Engineering an antibody Fv against a bacterial response regulator domain

The target was a bacterial protein containing a response regulatory domain. Its site spanned helices, strands and loops, mixing many acidic side chains with hydrophobic and basic ones.

Target sequence: MKSILIVEDDSFLSDMYQTKFLSAGYDVRVADDGEQCLQALKDGFRPDVMLLDVVMPRMDGIELLAAVKKDDNFKNIPVILLTNLGQESDIKRGMEMGAVDYLVKAHFTPSEVARKVEEIMKTRG

Starting Fv: VH: QVQLQQSGAELMNPGASVKISCKSTGYTSIFYKVEWVKQRPGHGLEWMGEILPYVELVNHNEKFKGKAIFTADASSNTAYMELSSLTSEDSAVYYCARNAKKRKEYKRYWGQGTLVTVSA VL: DVLMTQTPLSLPVSLGDQASISCRSSQTFLGYKAKIALEWYLQKPGQSPKLLIYKASNRVSGVPDRVSGSGSGTDFTLKISRVEAEDLGVYYCFQTLGSLRTFGGGTKLEIK

Co-folded model of the target and the binder:
Amino acid sequence: MKSILIVEDDSFLSDMYQTKFLSAGYDVRVADDGEQCLQALKDGFRPDVMLLDVVMPRMDGIELLAAVKKDDNFKNIPVILLTNLGQESDIKRGMEMGAVDYLVKAHFTPSEVARKVEEIMKTRG
Amino acid sequence: QVQLQQSGAELMNPGASVKISCKSTGYTSIFYKVEWVKQRPGHGLEWMGEILPYVELVNHNEKFKGKAIFTADASSNTAYMELSSLTSEDSAVYYCARNAKKRKEYKRYWGQGTLVTVSA
Amino acid sequence: DVLMTQTPLSLPVSLGDQASISCRSSQTFLGYKAKIALEWYLQKPGQSPKLLIYKASNRVSGVPDRVSGSGSGTDFTLKISRVEAEDLGVYYCFQTLGSLRTFGGGTKLEIK
Repeated sequence: MKSILIVEDDSFLSDMYQTKFLSAGYDVRVADDGEQCLQALKDGFRPDVMLLDVVMPRMDGIELLAAVKKDDNFKNIPVILLTNLGQESDIKRGMEMGAVDYLVKAHFTPSEVARKVEEIMKTRG
Repeated sequence: QVQLQQSGAELMNPGASVKISCKSTGYTSIFYKVEWVKQRPGHGLEWMGEILPYVELVNHNEKFKGKAIFTADASSNTAYMELSSLTSEDSAVYYCARNAKKRKEYKRYWGQGTLVTVSA
Repeated sequence: DVLMTQTPLSLPVSLGDQASISCRSSQTFLGYKAKIALEWYLQKPGQSPKLLIYKASNRVSGVPDRVSGSGSGTDFTLKISRVEAEDLGVYYCFQTLGSLRTFGGGTKLEIK
């Protein structure tokens, strides 16, 4: 069973992603902010992939990515960014910081996001 | 219960530097940001910047870049702000703030404020 | 770099009046996230600010029902349906989305 940590502060959107990934057979953990995310990792949850929403209040997905990649215990966790249209500079910076891919939310339904995550994880092995 | 205790009031000469502390107690997470806010007498609130102590990740309001330096000591749960090259424009109350989210609700904690007075 | 413009700067009222404070951002955030960045604070003389509203419309525990927030996109409003003495002070909107955080200029709610 693969595991995913979804970081999304909008409960409506996070509920939709959770439903789709549970249906796809994942062990799913949701964090609704960066602090919750870091605490879950520190408490021993080791996801096979993280799905990080870029646009969040107080600690955005790029800042969270930087924190994860700076910690030797977490830096190898694959991170996929969820972005909005018009976020090209954030995408570039996130990819340079070690995100493995990104998905523009306007282009995909939650079901399509789950499928794209599966595709990305297959190419990594 | 979470409390933020700031260092005491400072009376400073122009051109000097001052370092203000903000100690957090009653909260066990090390993954919180500490934000700094300036308020001159009779004026509104200005966000100065923030630090995530866990990895010392800093964001500045451009206005305060070069004026304020944010640091932290995670082992003591204390964040610091150093103001340099003080002028009368730096005379203000300085607050630290942080958020905490418990299962039931979103909370925001503020220090009591540190008055910095820069004399002529 | 998001600018937050509050109006009015001063709002004199009688107790029992309805009060309405406006906050406009210089940027629009699209999609479900339009509301998530906006907070409202009340500061009383000699005190630290207190958070009243987060995510544009969610009241913090202990904030009375007469205080409500609304809005999306660029335009946000705080309303007090029946002003009481404890509501007096300076109100600030605050934007937390993106890399910068920005306070509005403040609105002083005071007795006529």

All structures and binding outcomes described here were computational predictions, and none was measured. Antibody residues carry the prefix H: (heavy chain) or L: (light chain), target residues carry none, and numbering is sequential along each chain. Each mutant was built on and compared with the reference, the best design up to that point.

H:Y54N + L:E39F was predicted to be strongly deleterious. In the starting Fv, H:Tyr54 of CDR-H2 lay against Asp71 and hydrogen-bonded to it, while L:Glu39 of CDR-L1 formed a salt bridge with Arg58. Asparagine has less reach than tyrosine, and phenylalanine cannot form a salt bridge. Either loss could have mattered, but the mutant could not be placed reliably on the target.

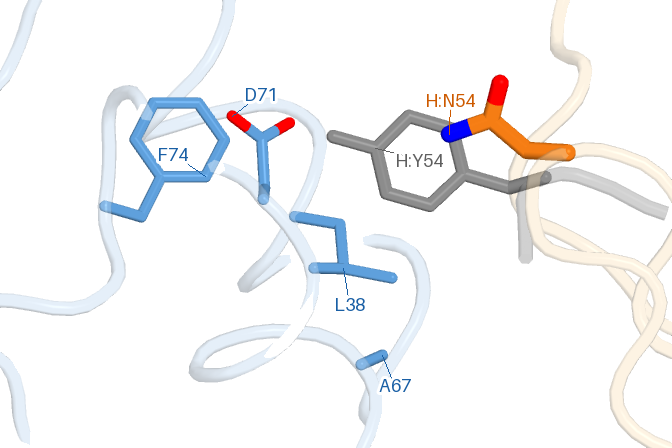
H:Y54N is overlaid on the reference pose near Leu38, Asp71 and Phe74, with the old side chain gray, the new one orange and target residues blue. Throughout, dashed lines are the polar contacts of just the one model drawn; some don't hold up in repeat predictions, and the text doesn't count them.

H:V55D + H:N59Y + H:K101Y scored far below the reference, with no dependable binding geometry. In CDR-H2, H:Val55 had rested against Ala67 and Lys70, and H:Asn59 had hydrogen-bonded to Glu63. H:Lys101 of CDR-H3 had paired with Asp32. Adding an acid and removing a base probably suited this acidic surface poorly.

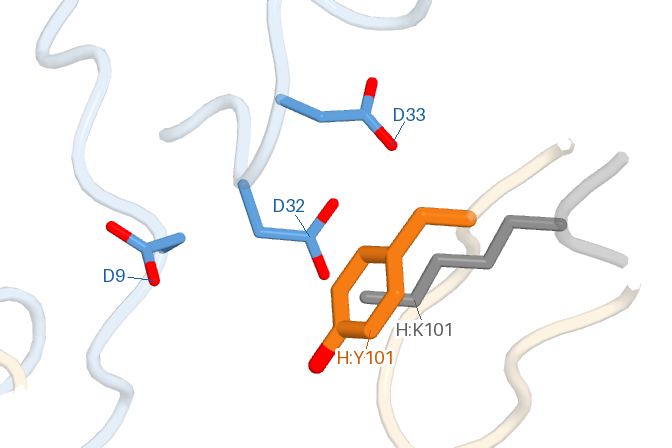
H:K101Y is overlaid on the reference pose near Asp9, Asp32 and Asp33.

H:Y27D + H:F31W + H:Y32R, all in CDR-H1, was expected to reduce affinity greatly. All three original residues met Glu35, H:Tyr27 through a hydrogen bond, and H:Phe31 also covered Leu38, Gln39 and Lys42. Aspartate may have repelled Glu35, or tryptophan crowded the helix, but the model was too uncertain to tell.

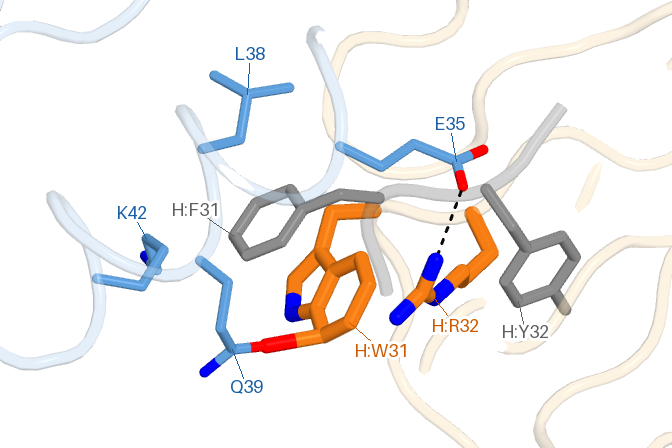
H:F31W + H:Y32R is shown with Glu35, Leu38, Gln39 and Lys42.

H:N99A + L:L97R was expected to be a weaker binder. In CDR-H3, alanine still touched Arg58, as asparagine had. In CDR-L3, leucine had nestled against Val55 and Met56, whereas arginine only grazed Val55, and neighboring L:Thr96 lost its hold on Arg58. These losses apparently outweighed new contacts from L:Tyr32 to Glu8 and Lys105.

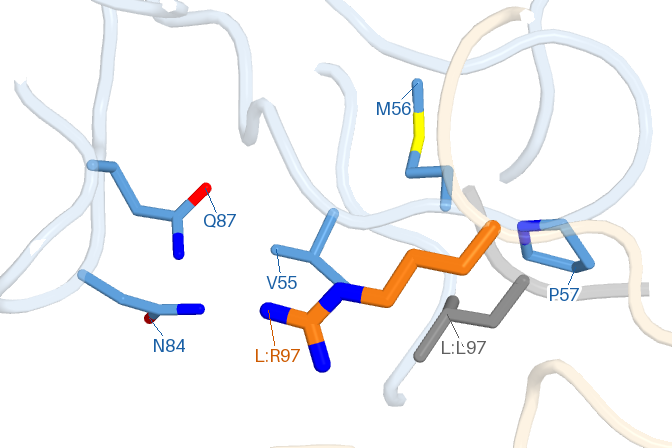
L:L97R is shown with Val55, Met56 and Pro57.

H:Y54I + L:G98A was predicted to be very harmful and yielded no trustworthy complex. Isoleucine could not reproduce the tyrosine's hydrogen bond to Asp71. Alanine may also have restricted CDR-L3, where glycine had passed close to Met56 and Asp60.

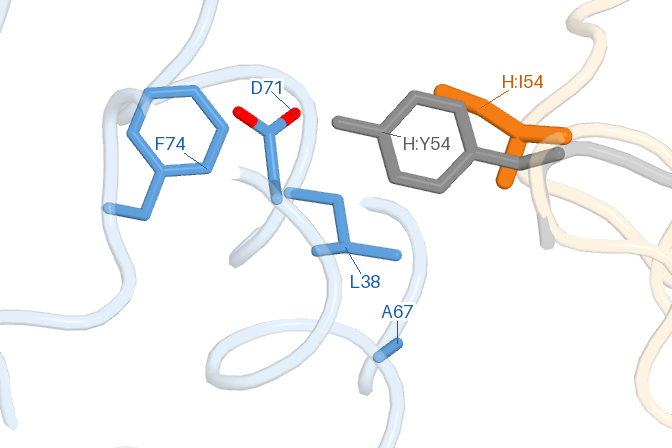
H:Y54I is overlaid on the reference pose near Leu38, Asp71 and Phe74.

H:Y106K + L:F94L scored far below the reference. These aromatic residues, in CDR-H3 and CDR-L3, had only brushed Arg58, and the mutant's placement was uncertain, so direct contacts did not explain the result. The rings may have supported the loops around that arginine.

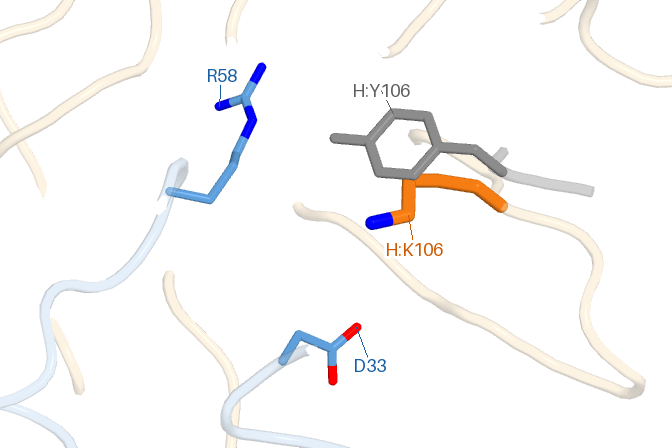
H:Y106K is shown with Asp33 and Arg58.

L:Y32F + L:T96I was expected to be a much weaker binder, and no reliable complex emerged. L:Tyr32 of CDR-L1 had leaned on Leu13, while L:Thr96 had shared a backbone hydrogen bond with Arg58. Both substitutions removed a hydroxyl, and the bulkier isoleucine may have disturbed the close approach to Arg58.

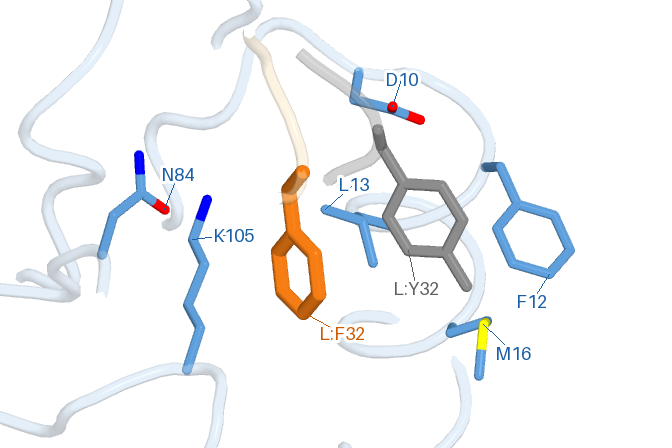
L:Y32F is shown with Phe12, Leu13 and Lys105.

L:F29N + L:S99G was predicted to be beneficial and replaced the starting Fv as the reference. Neither original residue had touched the target consistently. L:Asn29 in CDR-L1 now skimmed Gln87, L:Gly99 in CDR-L3 approached Asp60 and Glu63, and H:Leu57 gained contact with Ala67. The smaller residues perhaps let the loops settle closer, although their contributions could not be separated.

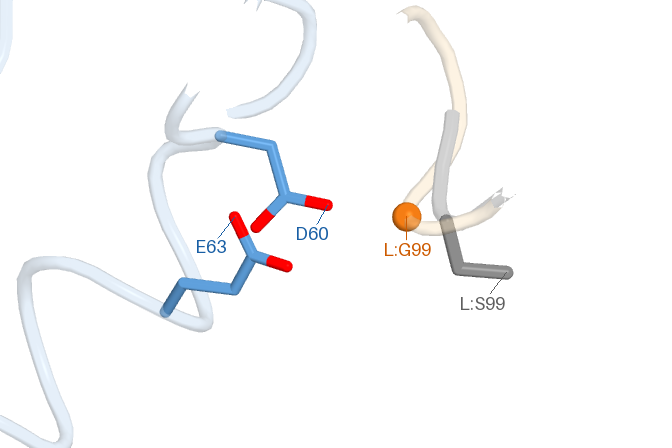
L:S99G is shown with Asp60 and Glu63.

L:I36K was expected to enhance affinity and was carried forward. This CDR-L1 isoleucine had lain against Pro57. Lysine instead formed a salt bridge with Asp9, while L:Ala37 took up contact with the proline. The gain probably came from bringing a long, positive side chain to the acidic cluster of Glu8, Asp9 and Asp53.

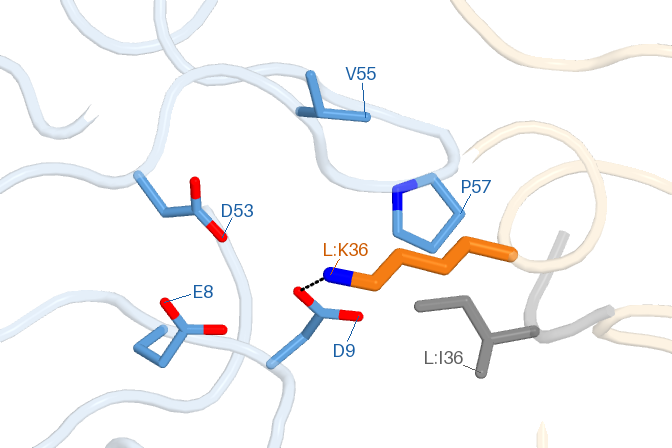
L:I36K is shown with Glu8, Asp9, Asp53 and Pro57.

H:T28N + L:K33Y + L:A37V scored above the reference and took its place. In CDR-L1, L:Lys33 had paired with Asp53 but also sat near the positive Lys105. Tyrosine kept its contacts with Val55 and Asn84 without the charge. L:Lys36 gained a hydrogen bond to the Val55 backbone, although it now neared Lys105 itself, so one lysine may have been enough for this cluster. L:Val37 made only light contact from Val55 to Pro57, and H:Asn28 of CDR-H1, like the threonine before it, made no lasting contact. No single substitution could be credited.

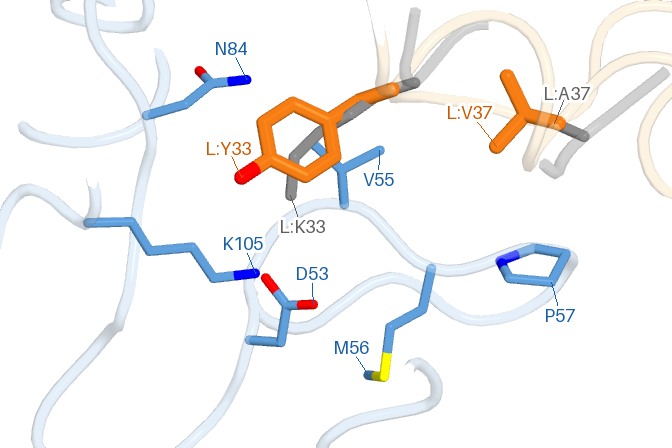
L:K33Y + L:A37V is shown with Asp53, Val55, Pro57, Asn84 and Lys105.

H:N99L was predicted to be strongly deleterious. In the current reference, H:Asn99 both touched Arg58 and hydrogen-bonded to it. Leucine kept only the nonpolar contact, and CDR-H3 also lost the backbone bond from H:Lys107 to Arg58 and the close fit of H:Lys101 against Asp33. The small amide appeared to help organize this loop around the arginine.

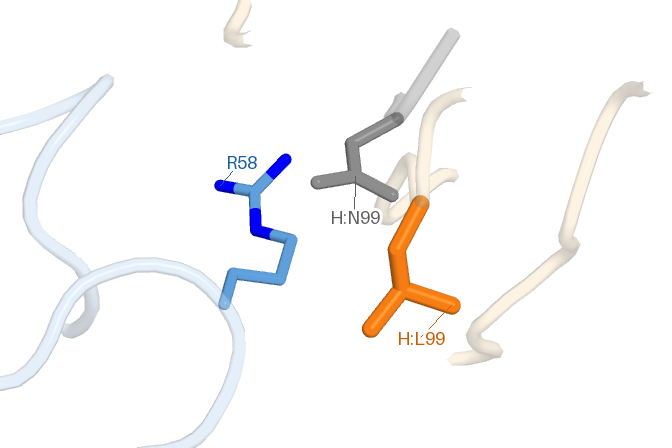
H:N99L is shown with Arg58.

L:L30S + L:Y33R was predicted to be neutral and was not kept. L:Leu30 had lightly touched Val55, Asn84 and Gln87, and L:Tyr33 had rested on the first two. Neither replacement engaged the target steadily, and CDR-L3 lost hydrogen bonds to Arg58 and Asp60. The contacts did not reveal why these losses cost so little.

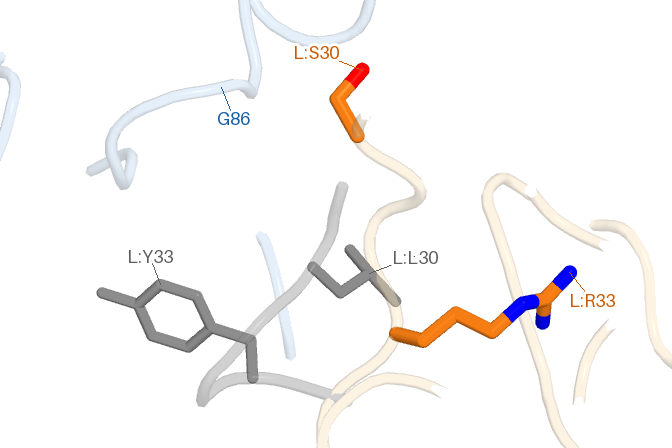
L:L30S + L:Y33R is shown near Gly86, with the reference overlaid on the mutant's pose.

H:N99L + L:N29Y was expected to reduce affinity sharply. Tyrosine made fuller contact with Leu85 than asparagine had, but leucine again removed a hydrogen bond to Arg58. Given its effect alone, H:N99L was the likely cause, and a regained salt bridge from H:Glu35 to Arg58 did not rescue the mutant.

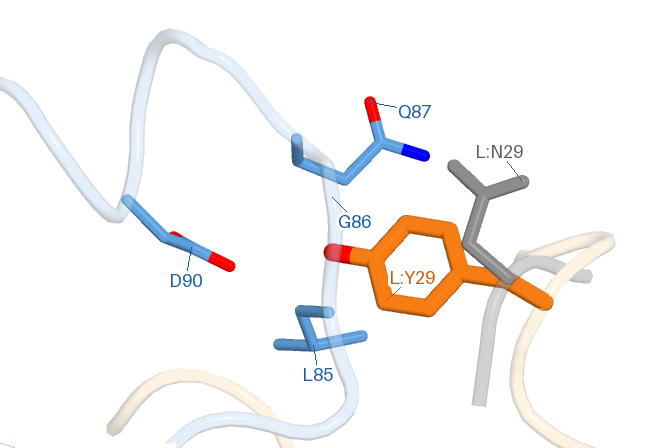
L:N29Y is shown with Leu85, Gly86 and Gln87.

L:V37L scored about level with the reference, so valine stayed. Leucine sat more firmly against Val55, but L:Lys55 lost contact with Pro57 and L:Thr96 lost its bond to the Arg58 backbone. The gains and losses may have cancelled.

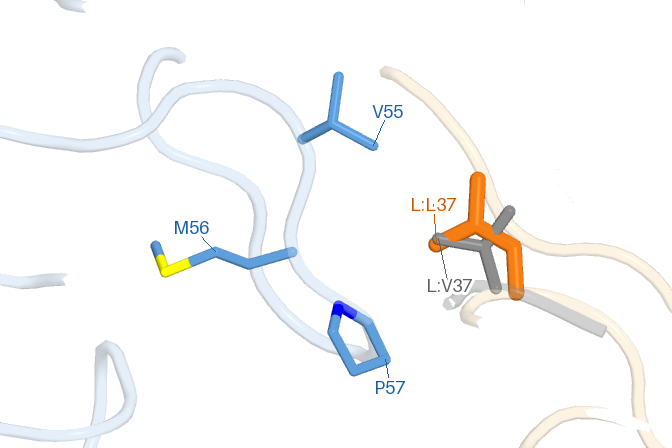
L:V37L is shown with Val55, Met56 and Pro57.

H:F31D + H:Y54L was predicted to be very harmful, leaving the binding geometry unresolved. Both rings had covered Leu38 and Lys42, and H:Tyr54 had also bonded to Asp71. Aspartate would bring negative charge beside Glu35, while leucine would offer less surface and no hydroxyl.

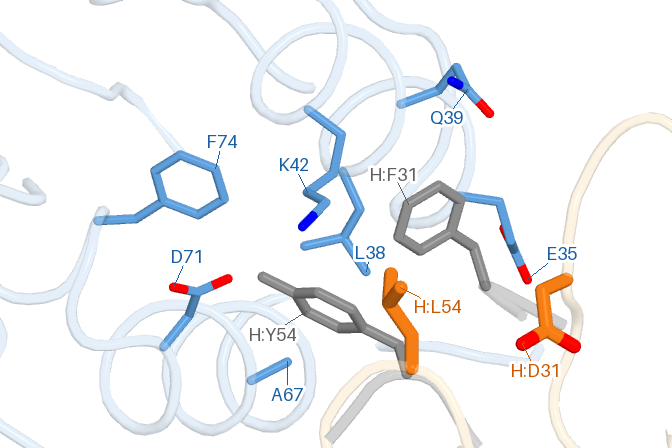
H:F31D + H:Y54L is overlaid on the reference pose near Glu35, Leu38, Lys42 and Asp71.

H:K107E + L:F94Y was predicted to be neutral and was not adopted. H:Lys107 of CDR-H3 had bonded to Arg58 through its backbone, and glutamate did the same, which probably explained why the charge reversal was tolerated. In CDR-L3, neither L:Phe94 nor its replacement held a stable target contact.

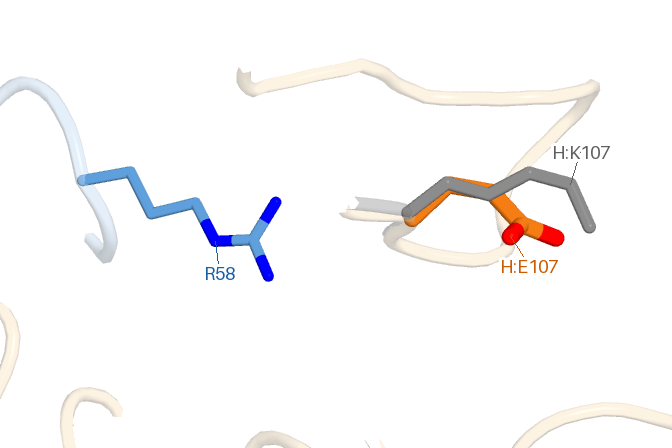
H:K107E is shown with Arg58.

The best design overall combined H:T28N + L:F29N + L:K33Y + L:I36K + L:A37V + L:S99G. Its interface was modelled with confidence, and it was expected to be a much stronger binder than the starting Fv.

Final Fv: VH: QVQLQQSGAELMNPGASVKISCKSTGYNSIFYKVEWVKQRPGHGLEWMGEILPYVELVNHNEKFKGKAIFTADASSNTAYMELSSLTSEDSAVYYCARNAKKRKEYKRYWGQGTLVTVSA VL: DVLMTQTPLSLPVSLGDQASISCRSSQTNLGYYAKKVLEWYLQKPGQSPKLLIYKASNRVSGVPDRVSGSGSGTDFTLKISRVEAEDLGVYYCFQTLGGLRTFGGGTKLEIK

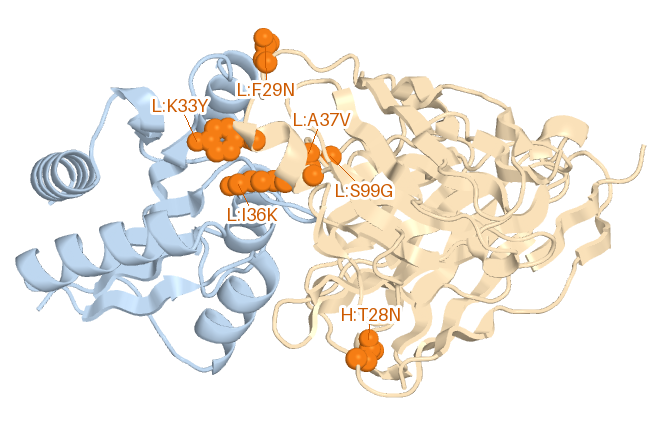
The final complex is shown with the target pale blue, the Fv pale orange and the substituted side chains as orange spheres.

The predictions favored a binder that surrounded Arg58 with polar partners: a small amide at H:Asn99, an acid at L:Glu39, and backbone-directed hydrogen bonds from L:Thr96, H:Lys33 and L:Arg101. They favored positive side chains facing the target's acids, most clearly L:Lys36 at Glu8, Asp9 and Asp53, along with H:Lys101 at Asp32 and Asp33. Evidence from combined substitutions also supported aromatic rings at H:Phe31 and H:Tyr54 against the helices, hydrophobic L:Leu97 beside Val55, and small residues at L:Asn29 and L:Gly99. The clearest change to avoid was replacing H:Asn99 with hydrophobic leucine. Mutants that replaced those rings, broke the L:Glu39 salt bridge or put acids against the helices were also predicted to bind more weakly.